Reading the interface between a nanobody and cold shock-like protein CspA

The surface this nanobody covers is a patch of beta sheet on CspA, a small cold shock-like protein from Pseudomonadota. Aromatic side chains lie exposed on the strands, with lysines and a few other polar residues around the rim. All structures and outcomes here are model predictions, and none has been tested experimentally.

Target: MQTETGIVKWFNNEKGYGFIKPDNGGKDLFAHHSDIIGTGFKSLEENQRVTFVVAEGQKGPQAKSIQAA

Starting nanobody: QVQLVESGGGLVQAGGSLRLSCAVSGRTSSIKGFGWFRQAPGKEREFVAGILRNGGDTYVADSAKGRFTISRDNAKNSVYLQMDSLKPEDTALYYCAADRENDLLAIMLADFTDYWGQGTQVTVSS

Modelled complex:
Amino acid sequence: MQTETGIVKWFNNEKGYGFIKPDNGGKDLFAHHSDIIGTGFKSLEENQRVTFVVAEGQKGPQAKSIQAA
Amino acid sequence: QVQLVESGGGLVQAGGSLRLSCAVSGRTSSIKGFGWFRQAPGKEREFVAGILRNGGDTYVADSAKGRFTISRDNAKNSVYLQMDSLKPEDTALYYCAADRENDLLAIMLADFTDYWGQGTQVTVSS
């Protein structure tokens, strides 16, 4: 599995999801709070730099194992 | 506090056309996009078309591309789906949807959609 980088396009804290723009181009990636690595309240901020692994899910391409870069 | 009411469904022969309307009322200032979804018996609700409230960007699912057109009239608080060249496979309950996120990808996600209408039935006979 390859770790990739990108930036958070937006993240809705109330709904617990958002989208990430990968640095290498390609489709925006679905991001769910359950896929954020860490403890406590898991959220992301617009324009935050992140690392992740790309996977295919029921909602299309998604980011997993999301960490601040 | 947002209500969506669909109309315009009915029975039509294959090859025919229908125009669906969605009247949007209530506290609509936070709404950034609209969509149409459909659900056939025994199938999951699927995205058909979406439109951003500002800028007018649209996206139409591959199954409807070239045949269906989504549009809106902000002065009338209405969203439309023009359906041409209808096929029996288009038979479904059609739902209007509204979303607070200014992103067509968010509008496509049924599980996260903020507001739904009750649906209007479209039946296409062969």

Numbering runs sequentially along each chain and follows no antibody scheme. The nanobody initially touches the target through CDR3, its third binding loop, and swaps lie in that loop unless I say otherwise. Each round modifies the best design so far, called the reference, and is compared with it.

Round 1. Putting tyrosine in place of Asp99 is predicted to weaken binding greatly. The aspartate forms a salt bridge with the target's Lys15, whereas the variant cannot be placed reliably on the target. Tyrosine removes a charge and adds a large, rigid ring, and this round cannot say which matters. The starting design remains the reference.

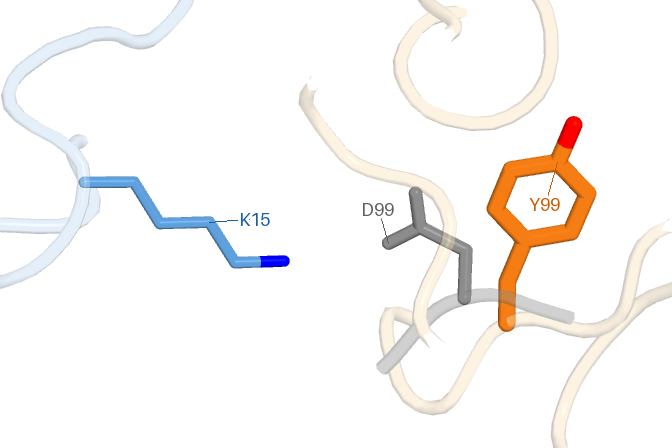
Tyrosine in place of Asp99 near the target's Lys15, with the old side chain gray, the new one orange and target residues blue. Dashes in these pictures mark polar contacts in a single prediction; the text counts only contacts that most of the models share.

Round 2. Serine in place of Asp99, serine in place of Leu109 and glycine in place of Phe112 together underperform badly in silico. In the reference, Leu109 and Phe112 both rest against the target's Tyr17, Phe30 and Lys59. Shrinking them probably strips away much of the nonpolar contact, while Ser99 gives up the charge pairing with target Lys15. No dependable complex emerges, and the swaps are dropped.

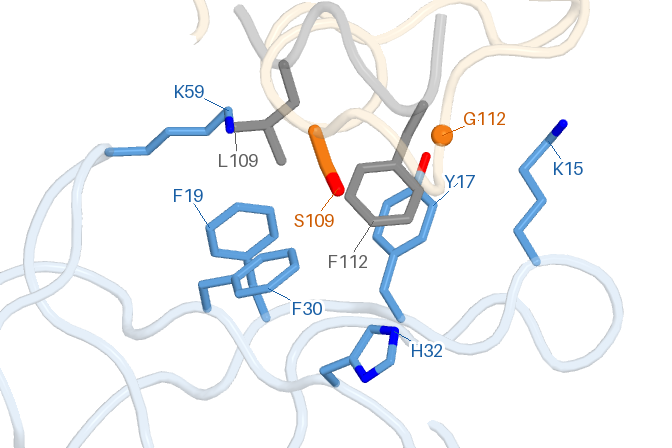
Glycine in place of Phe112 and serine in place of Leu109, with target Tyr17, Phe19, Phe30 and Lys59.

Round 3. Asparagine in place of Arg100, tyrosine in place of Ala106, methionine in place of Leu109 and arginine in place of Asp111 are predicted to be very damaging as a set. Arg100 only grazes the target's Glu14, but Ala106 sits against its Trp10 and Asp111 pairs with its Lys59. Crowding at 106 and charge reversal at 111 are plausible causes, though the variant's position is too uncertain to check either. The reference stands.

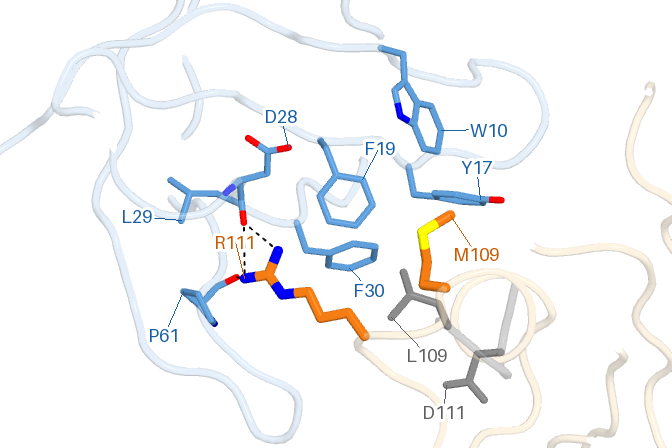
Methionine in place of Leu109 and arginine in place of Asp111, with target Tyr17, Phe19 and Phe30.

Round 4. With isoleucine in place of Thr113, the design outperforms the reference in silico. Neither side chain keeps steady contact with the target, so the contacts do not explain the gain. Isoleucine keeps threonine's branched shape while being more hydrophobic, and might help support the loop. Ile113 is carried forward in the new reference.

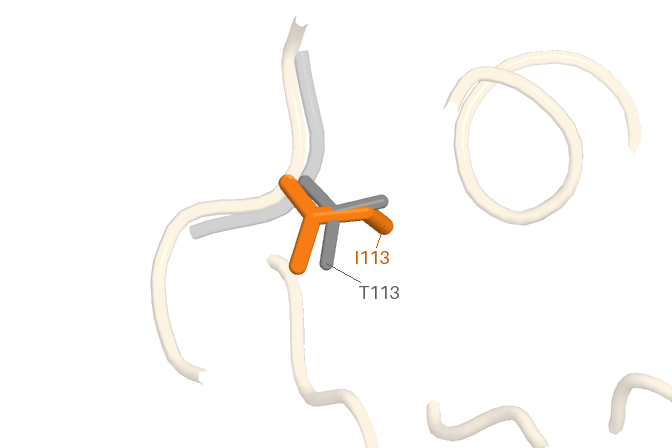
Isoleucine in place of Thr113, with no target residue close enough to be drawn.

Round 5. Aspartate in place of Phe112 is predicted to weaken binding severely. The phenylalanine lies against the target's Lys15, Tyr17, Phe30 and Lys59, and its backbone hydrogen-bonds to Lys15. An acid might seem a good match for two lysines, yet the model finds no convincing complex. I infer that this spot needs a ring that covers aromatic surface and the lysines' carbon chains. Phe112 stays.

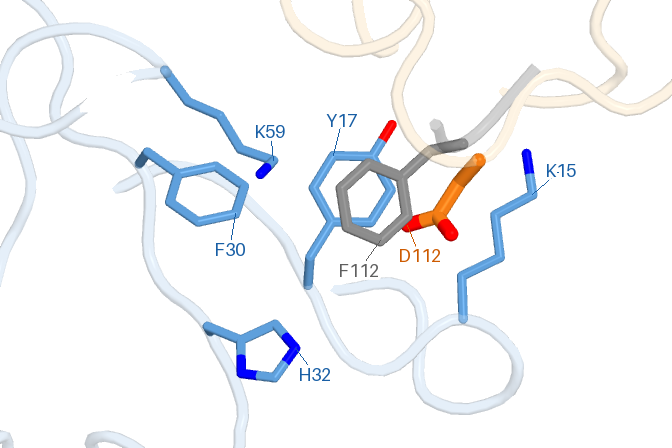
Aspartate in place of Phe112, laid onto the earlier design's pose, with target Lys15, Tyr17, Phe30 and Lys59.

Round 6. Arginine in place of Leu105 underperforms by a wide margin in silico. The leucine touches the target's Phe19 and Asp28. Although arginine could in principle pair with that aspartate, the docking becomes unreliable. A compact nonpolar group probably suits Phe19 better than a long charged one, and the leucine is retained.

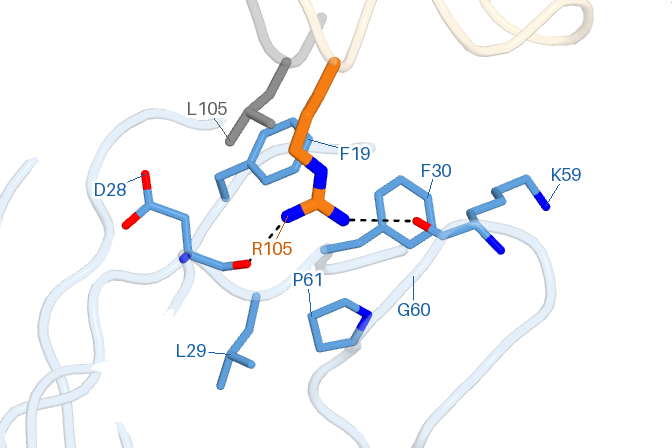
Arginine in place of Leu105, with target Phe19, Asp28 and Phe30.

Round 7. Combining histidine in place of Glu101, valine in place of Asp103, tyrosine in place of Leu105 and isoleucine in place of Phe112 is predicted to be highly damaging. Both acids lie against the target's Trp10. Glu101 also hydrogen-bonds to target Asn12, while Asp103 hydrogen-bonds to Trp10 and forms a salt bridge with target Lys9. The swaps disturb this network and two nonpolar contacts at once, so none can be singled out. The pose is uncertain and nothing is kept.

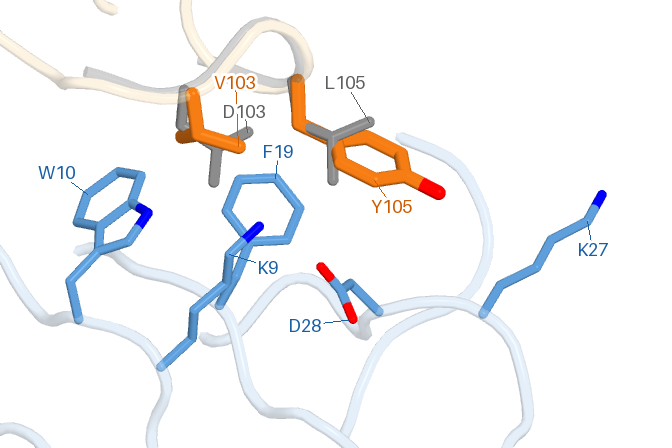
Tyrosine in place of Leu105 and valine in place of Asp103, laid onto the earlier design's pose, with target Lys9, Trp10, Phe19 and Asp28.

Round 8. Serine in place of Leu109, now on its own, is predicted to weaken binding sharply. The leucine reaches the target's Tyr17, Phe19, Phe30 and Lys59, and without it the model cannot settle on an arrangement. A small polar side chain presumably leaves those rings uncovered. This swap could account for round 2 by itself, though that does not clear its companions. Leu109 stays.

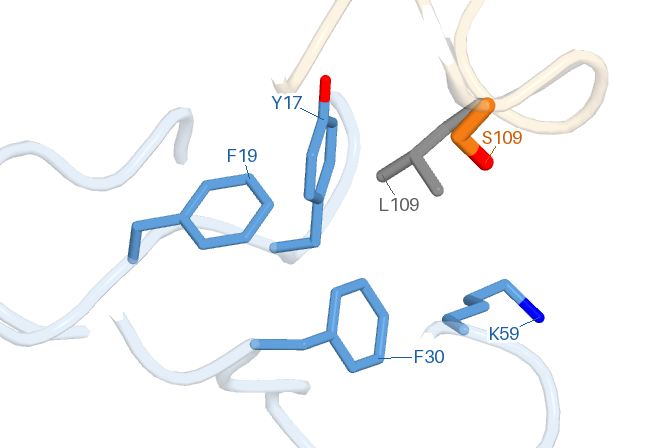
Serine in place of Leu109, laid onto the earlier design's pose, with target Tyr17, Phe19, Phe30 and Lys59.

Round 9. Lysine in place of Arg100, glutamate in place of Asp111 and tyrosine in place of Phe112 are together predicted to be advantageous. The longer Glu111 keeps the salt bridge to the target's Lys59 and now also lies against it. Tyr112 no longer touches Lys59, but preserves the backbone hydrogen bond to target Lys15 and the packing with Lys15, Tyr17 and Phe30. In the reference, Arg100 pairs with target Glu14 while sitting near the like-charged Lys15; Lys100 does neither. The credit cannot be divided, and all three swaps enter the reference.

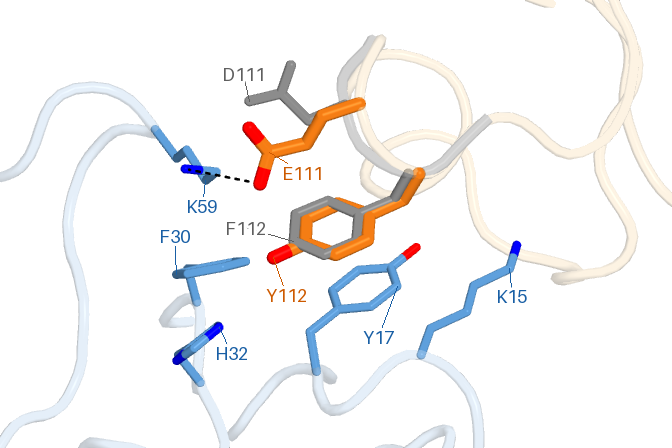
Tyrosine in place of Phe112 and glutamate in place of Asp111, with target Lys15, Tyr17, Phe30 and Lys59.

Round 10. Serine in place of Gly33 in CDR1, serine in place of Gly55 in CDR2, leucine in place of Asp99 and glutamine in place of Met108 are jointly predicted to strengthen binding. Positions 33, 55 and 108 make no lasting target contact before or after. Leu99 loses the salt bridge and only brushes the target's Lys15 and Tyr17, but the binder's Glu101 gains a salt bridge to Lys15, plus a hydrogen bond and packing with Tyr17. Meanwhile Leu105 loses touch with target Asp28, and Leu109 with target Phe19. The loop seems to resettle, with one acid taking over from another, which suggests that bulk was part of the trouble in round 1. All four swaps are carried forward.

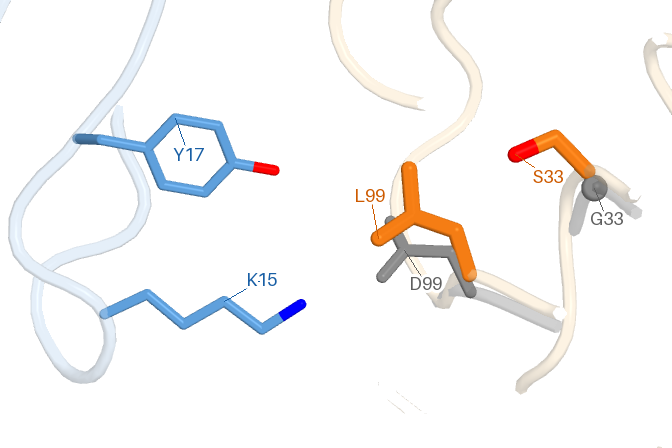
Leucine in place of Asp99 and serine in place of Gly33, with target Lys15 and Tyr17.

Round 11. Glycine in place of Ser55 in CDR2, methionine in place of Gln108, aspartate in place of Glu111 and phenylalanine in place of Tyr112 underperform heavily in silico. Of these positions, only 111 and 112 hold steady contacts, with target Lys59 and with target Lys15, Tyr17 and Phe30 respectively. All four swaps restore starting residues, yet no trustworthy complex results. Their effect may depend on the other changes made since, and the reference is unchanged.

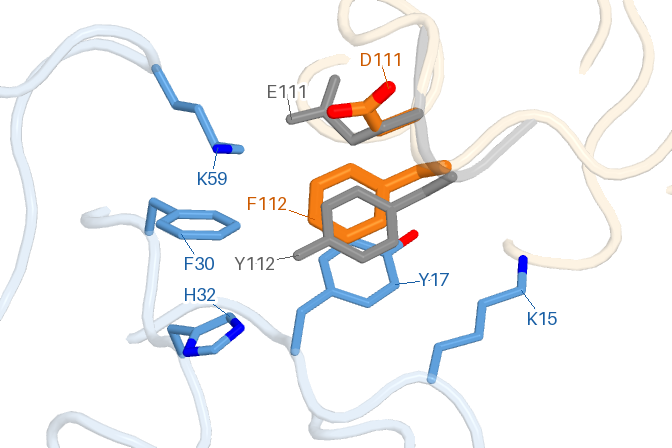
Phenylalanine in place of Tyr112 and aspartate in place of Glu111, laid onto the earlier design's pose, with target Lys15, Tyr17, Phe30 and Lys59.

Round 12. Glutamine in place of Asp103, leucine in place of Ala106, phenylalanine in place of Leu109 and tryptophan in place of Tyr112 are predicted to do major damage. Ala106 by now touches both Trp10 and Tyr17 of the target, and 109 and 112 also border Tyr17. Enlarging all three may overcrowd that ring, while Gln103 lacks the charge to pair with target Lys9. The placement is doubtful and the set is discarded.

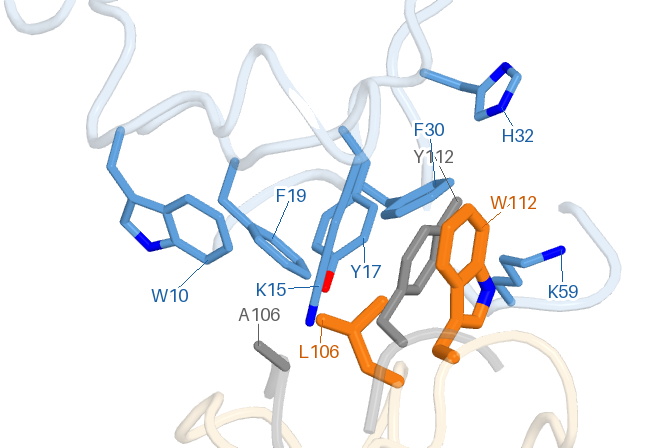
Tryptophan in place of Tyr112 and leucine in place of Ala106, with target Trp10, Tyr17 and Phe30.

Round 13. Aspartate in place of Leu109 is predicted to weaken binding drastically. The leucine contacts the target's Tyr17, Phe30 and Lys59, and the variant has no well-defined position. Any attraction to the lysine is probably outweighed by the cost of burying a charge against two rings. The reference holds.

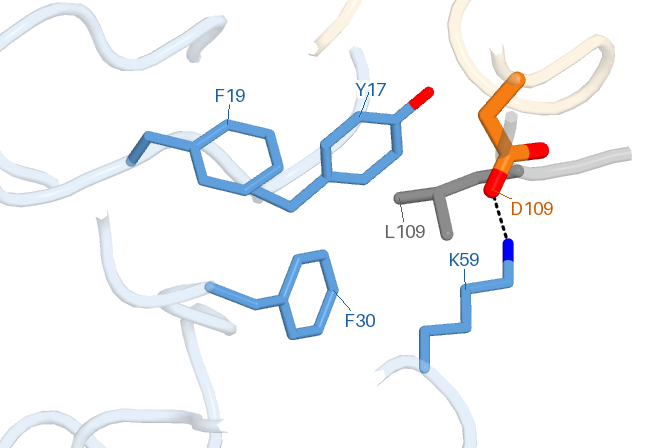
Aspartate in place of Leu109, with target Tyr17, Phe19, Phe30 and Lys59.

Round 14. A design with isoleucine in place of Leu99, tyrosine in place of Asp103 and isoleucine in place of Ala106 strongly underperforms in silico. Leu99 makes only glancing contact, so the likelier causes are losing Asp103's bonds to target Lys9 and Trp10, or adding bulk where the alanine fits against target Trp10 and Tyr17. Without a credible pose these remain guesses. None of the swaps is adopted.

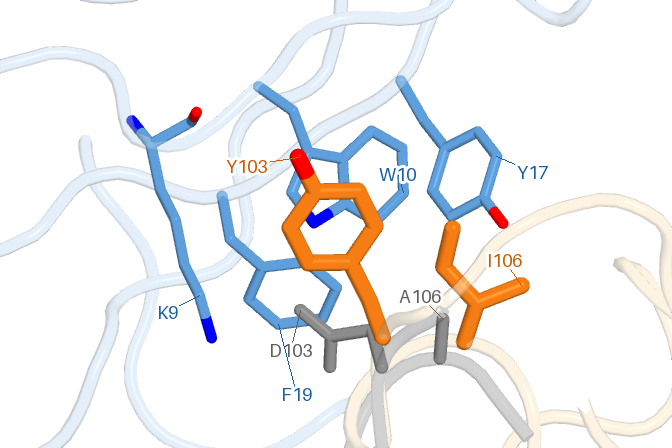
Tyrosine in place of Asp103 and isoleucine in place of Ala106, laid onto the earlier design's pose, with target Lys9, Trp10 and Tyr17.

Round 15. Proline in place of Leu109 is predicted to be severely damaging. Proline is nonpolar, but it lacks leucine's reach toward the target's Tyr17, Phe30 and Lys59, and it constrains the backbone. The model again fails to dock the variant with confidence. Together with serine and aspartate, this suggests that 109 needs both length and hydrophobicity, so leucine remains.

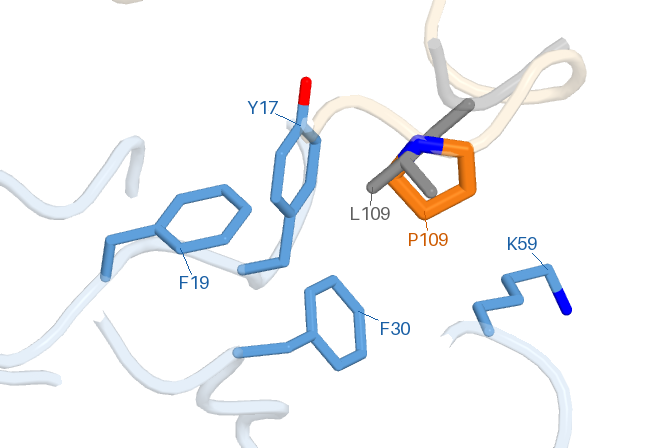
Proline in place of Leu109, with target Tyr17, Phe19, Phe30 and Lys59.

Round 16. Isoleucine in place of Leu99, phenylalanine in place of Leu105 and threonine in place of Asp114 are together predicted to weaken binding a great deal. Leu105 rests on the target's Phe19, where a rigid ring may fit poorly, and threonine cannot reproduce Asp114's salt bridge to target Lys15. The branching of Ile99 could also matter. The complex is too uncertain to separate these, and the reference stays.

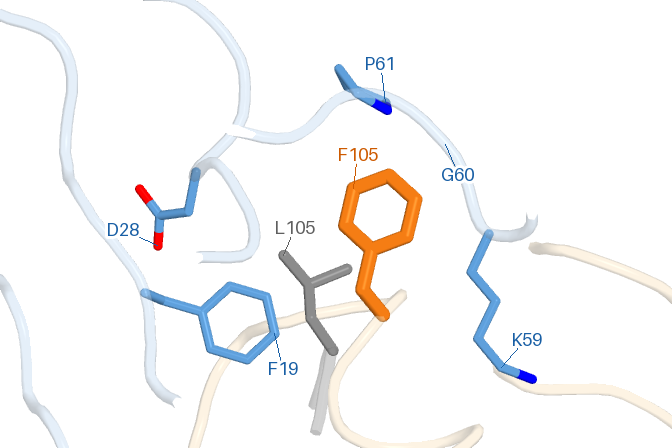
Phenylalanine in place of Leu105, with target Phe19, Asp28 and Lys59.

Round 17. Aspartate in place of Glu101, asparagine in place of Asp103 and phenylalanine in place of Tyr112 underperform dramatically in silico. Glu101 touches the target's Trp10, Asn12, Lys15 and Tyr17, and a shorter acid may not span them. Asn103 gives up the charge facing target Lys9, and Phe112 lacks the tyrosine's hydroxyl. Each swap is chemically modest, yet together they leave no reliable pose and are set aside.

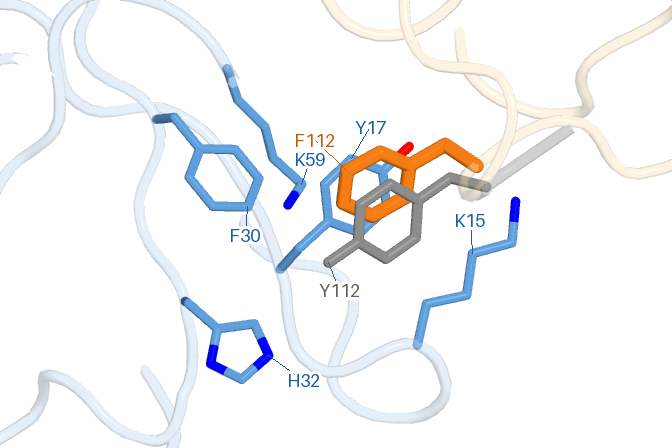
Phenylalanine in place of Tyr112, laid onto the earlier design's pose, with target Lys15, Tyr17 and Phe30.

Round 18. Tyrosine in place of Asp114 is predicted to weaken binding steeply. The aspartate forms a salt bridge with the target's Lys15, and the variant's placement is unresolved. Although the binder's Glu101 also pairs with that lysine, it apparently cannot compensate for the lost charge or the added bulk. Asp114 is kept.

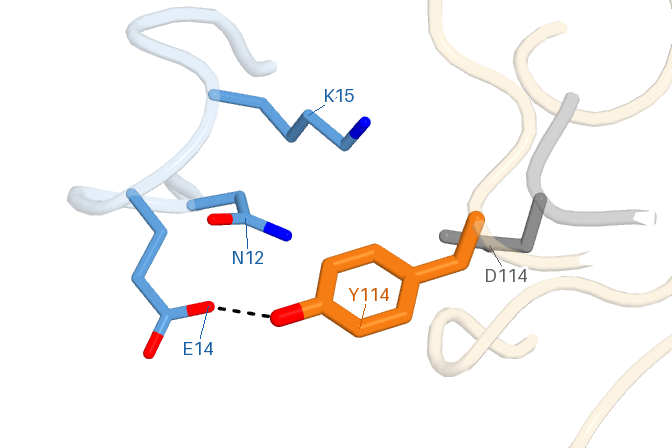
Tyrosine in place of Asp114, with target Asn12, Glu14 and Lys15.

Round 19. Tryptophan in place of Tyr112 is predicted to be very damaging. The tyrosine fits against the target's Lys15, Tyr17 and Phe30, with a backbone hydrogen bond to Lys15, whereas the tryptophan variant yields no clear complex. The double ring is probably too large here, which could also explain round 12. The tyrosine stays.

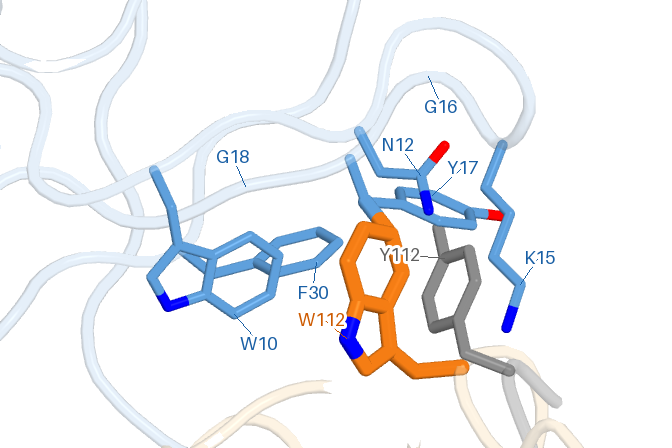
Tryptophan in place of Tyr112, with target Lys15, Tyr17 and Phe30.

The best design overall comes from round 10. It far outperforms the start in silico and has a confidently modelled interface. Its changed residues are Ser33, Ser55, Leu99, Lys100, Gln108, Glu111, Tyr112 and Ile113.

Final nanobody: QVQLVESGGGLVQAGGSLRLSCAVSGRTSSIKSFGWFRQAPGKEREFVAGILRNSGDTYVADSAKGRFTISRDNAKNSVYLQMDSLKPEDTALYYCAALKENDLLAIQLAEYIDYWGQGTQVTVSS

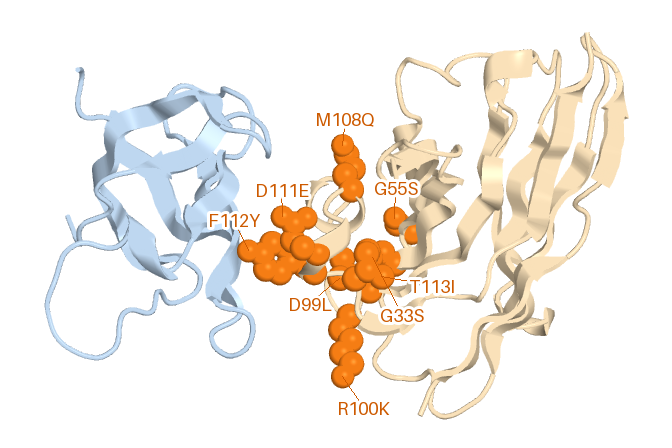
The whole final complex, with the target pale blue, the binder pale orange and side chains that differ from the start as orange spheres.

For this target, the predictions favor a CDR3 that covers the aromatic patch with closely fitting side chains. That means leucine at 109 and a single aromatic ring at 112 against the target's Tyr17 and Phe30, leucine at 105 against its Phe19, and a small alanine at 106 against its Trp10 and Tyr17. Around the rim they favor acids: the binder's Asp103 for target Lys9 and Trp10, Glu101 and Asp114 for target Lys15, and Glu111 for target Lys59. Glu101 also hydrogen-bonds to the target's Asn12 and Tyr17. The evidence is firmest at 105, 109, 112 and 114, where swaps are tested singly, while the case for 101, 103, 106 and 111 rests on contacts and combined swaps.

The predictions argue against charges on the aromatic patch, serine or proline at 109, tryptophan at 112 and tyrosine at 99 or 114. The modelled gains come with conservative swaps at the interface and changes at its edge or just outside it, such as Ile113, while the central nonpolar contacts stay largely intact.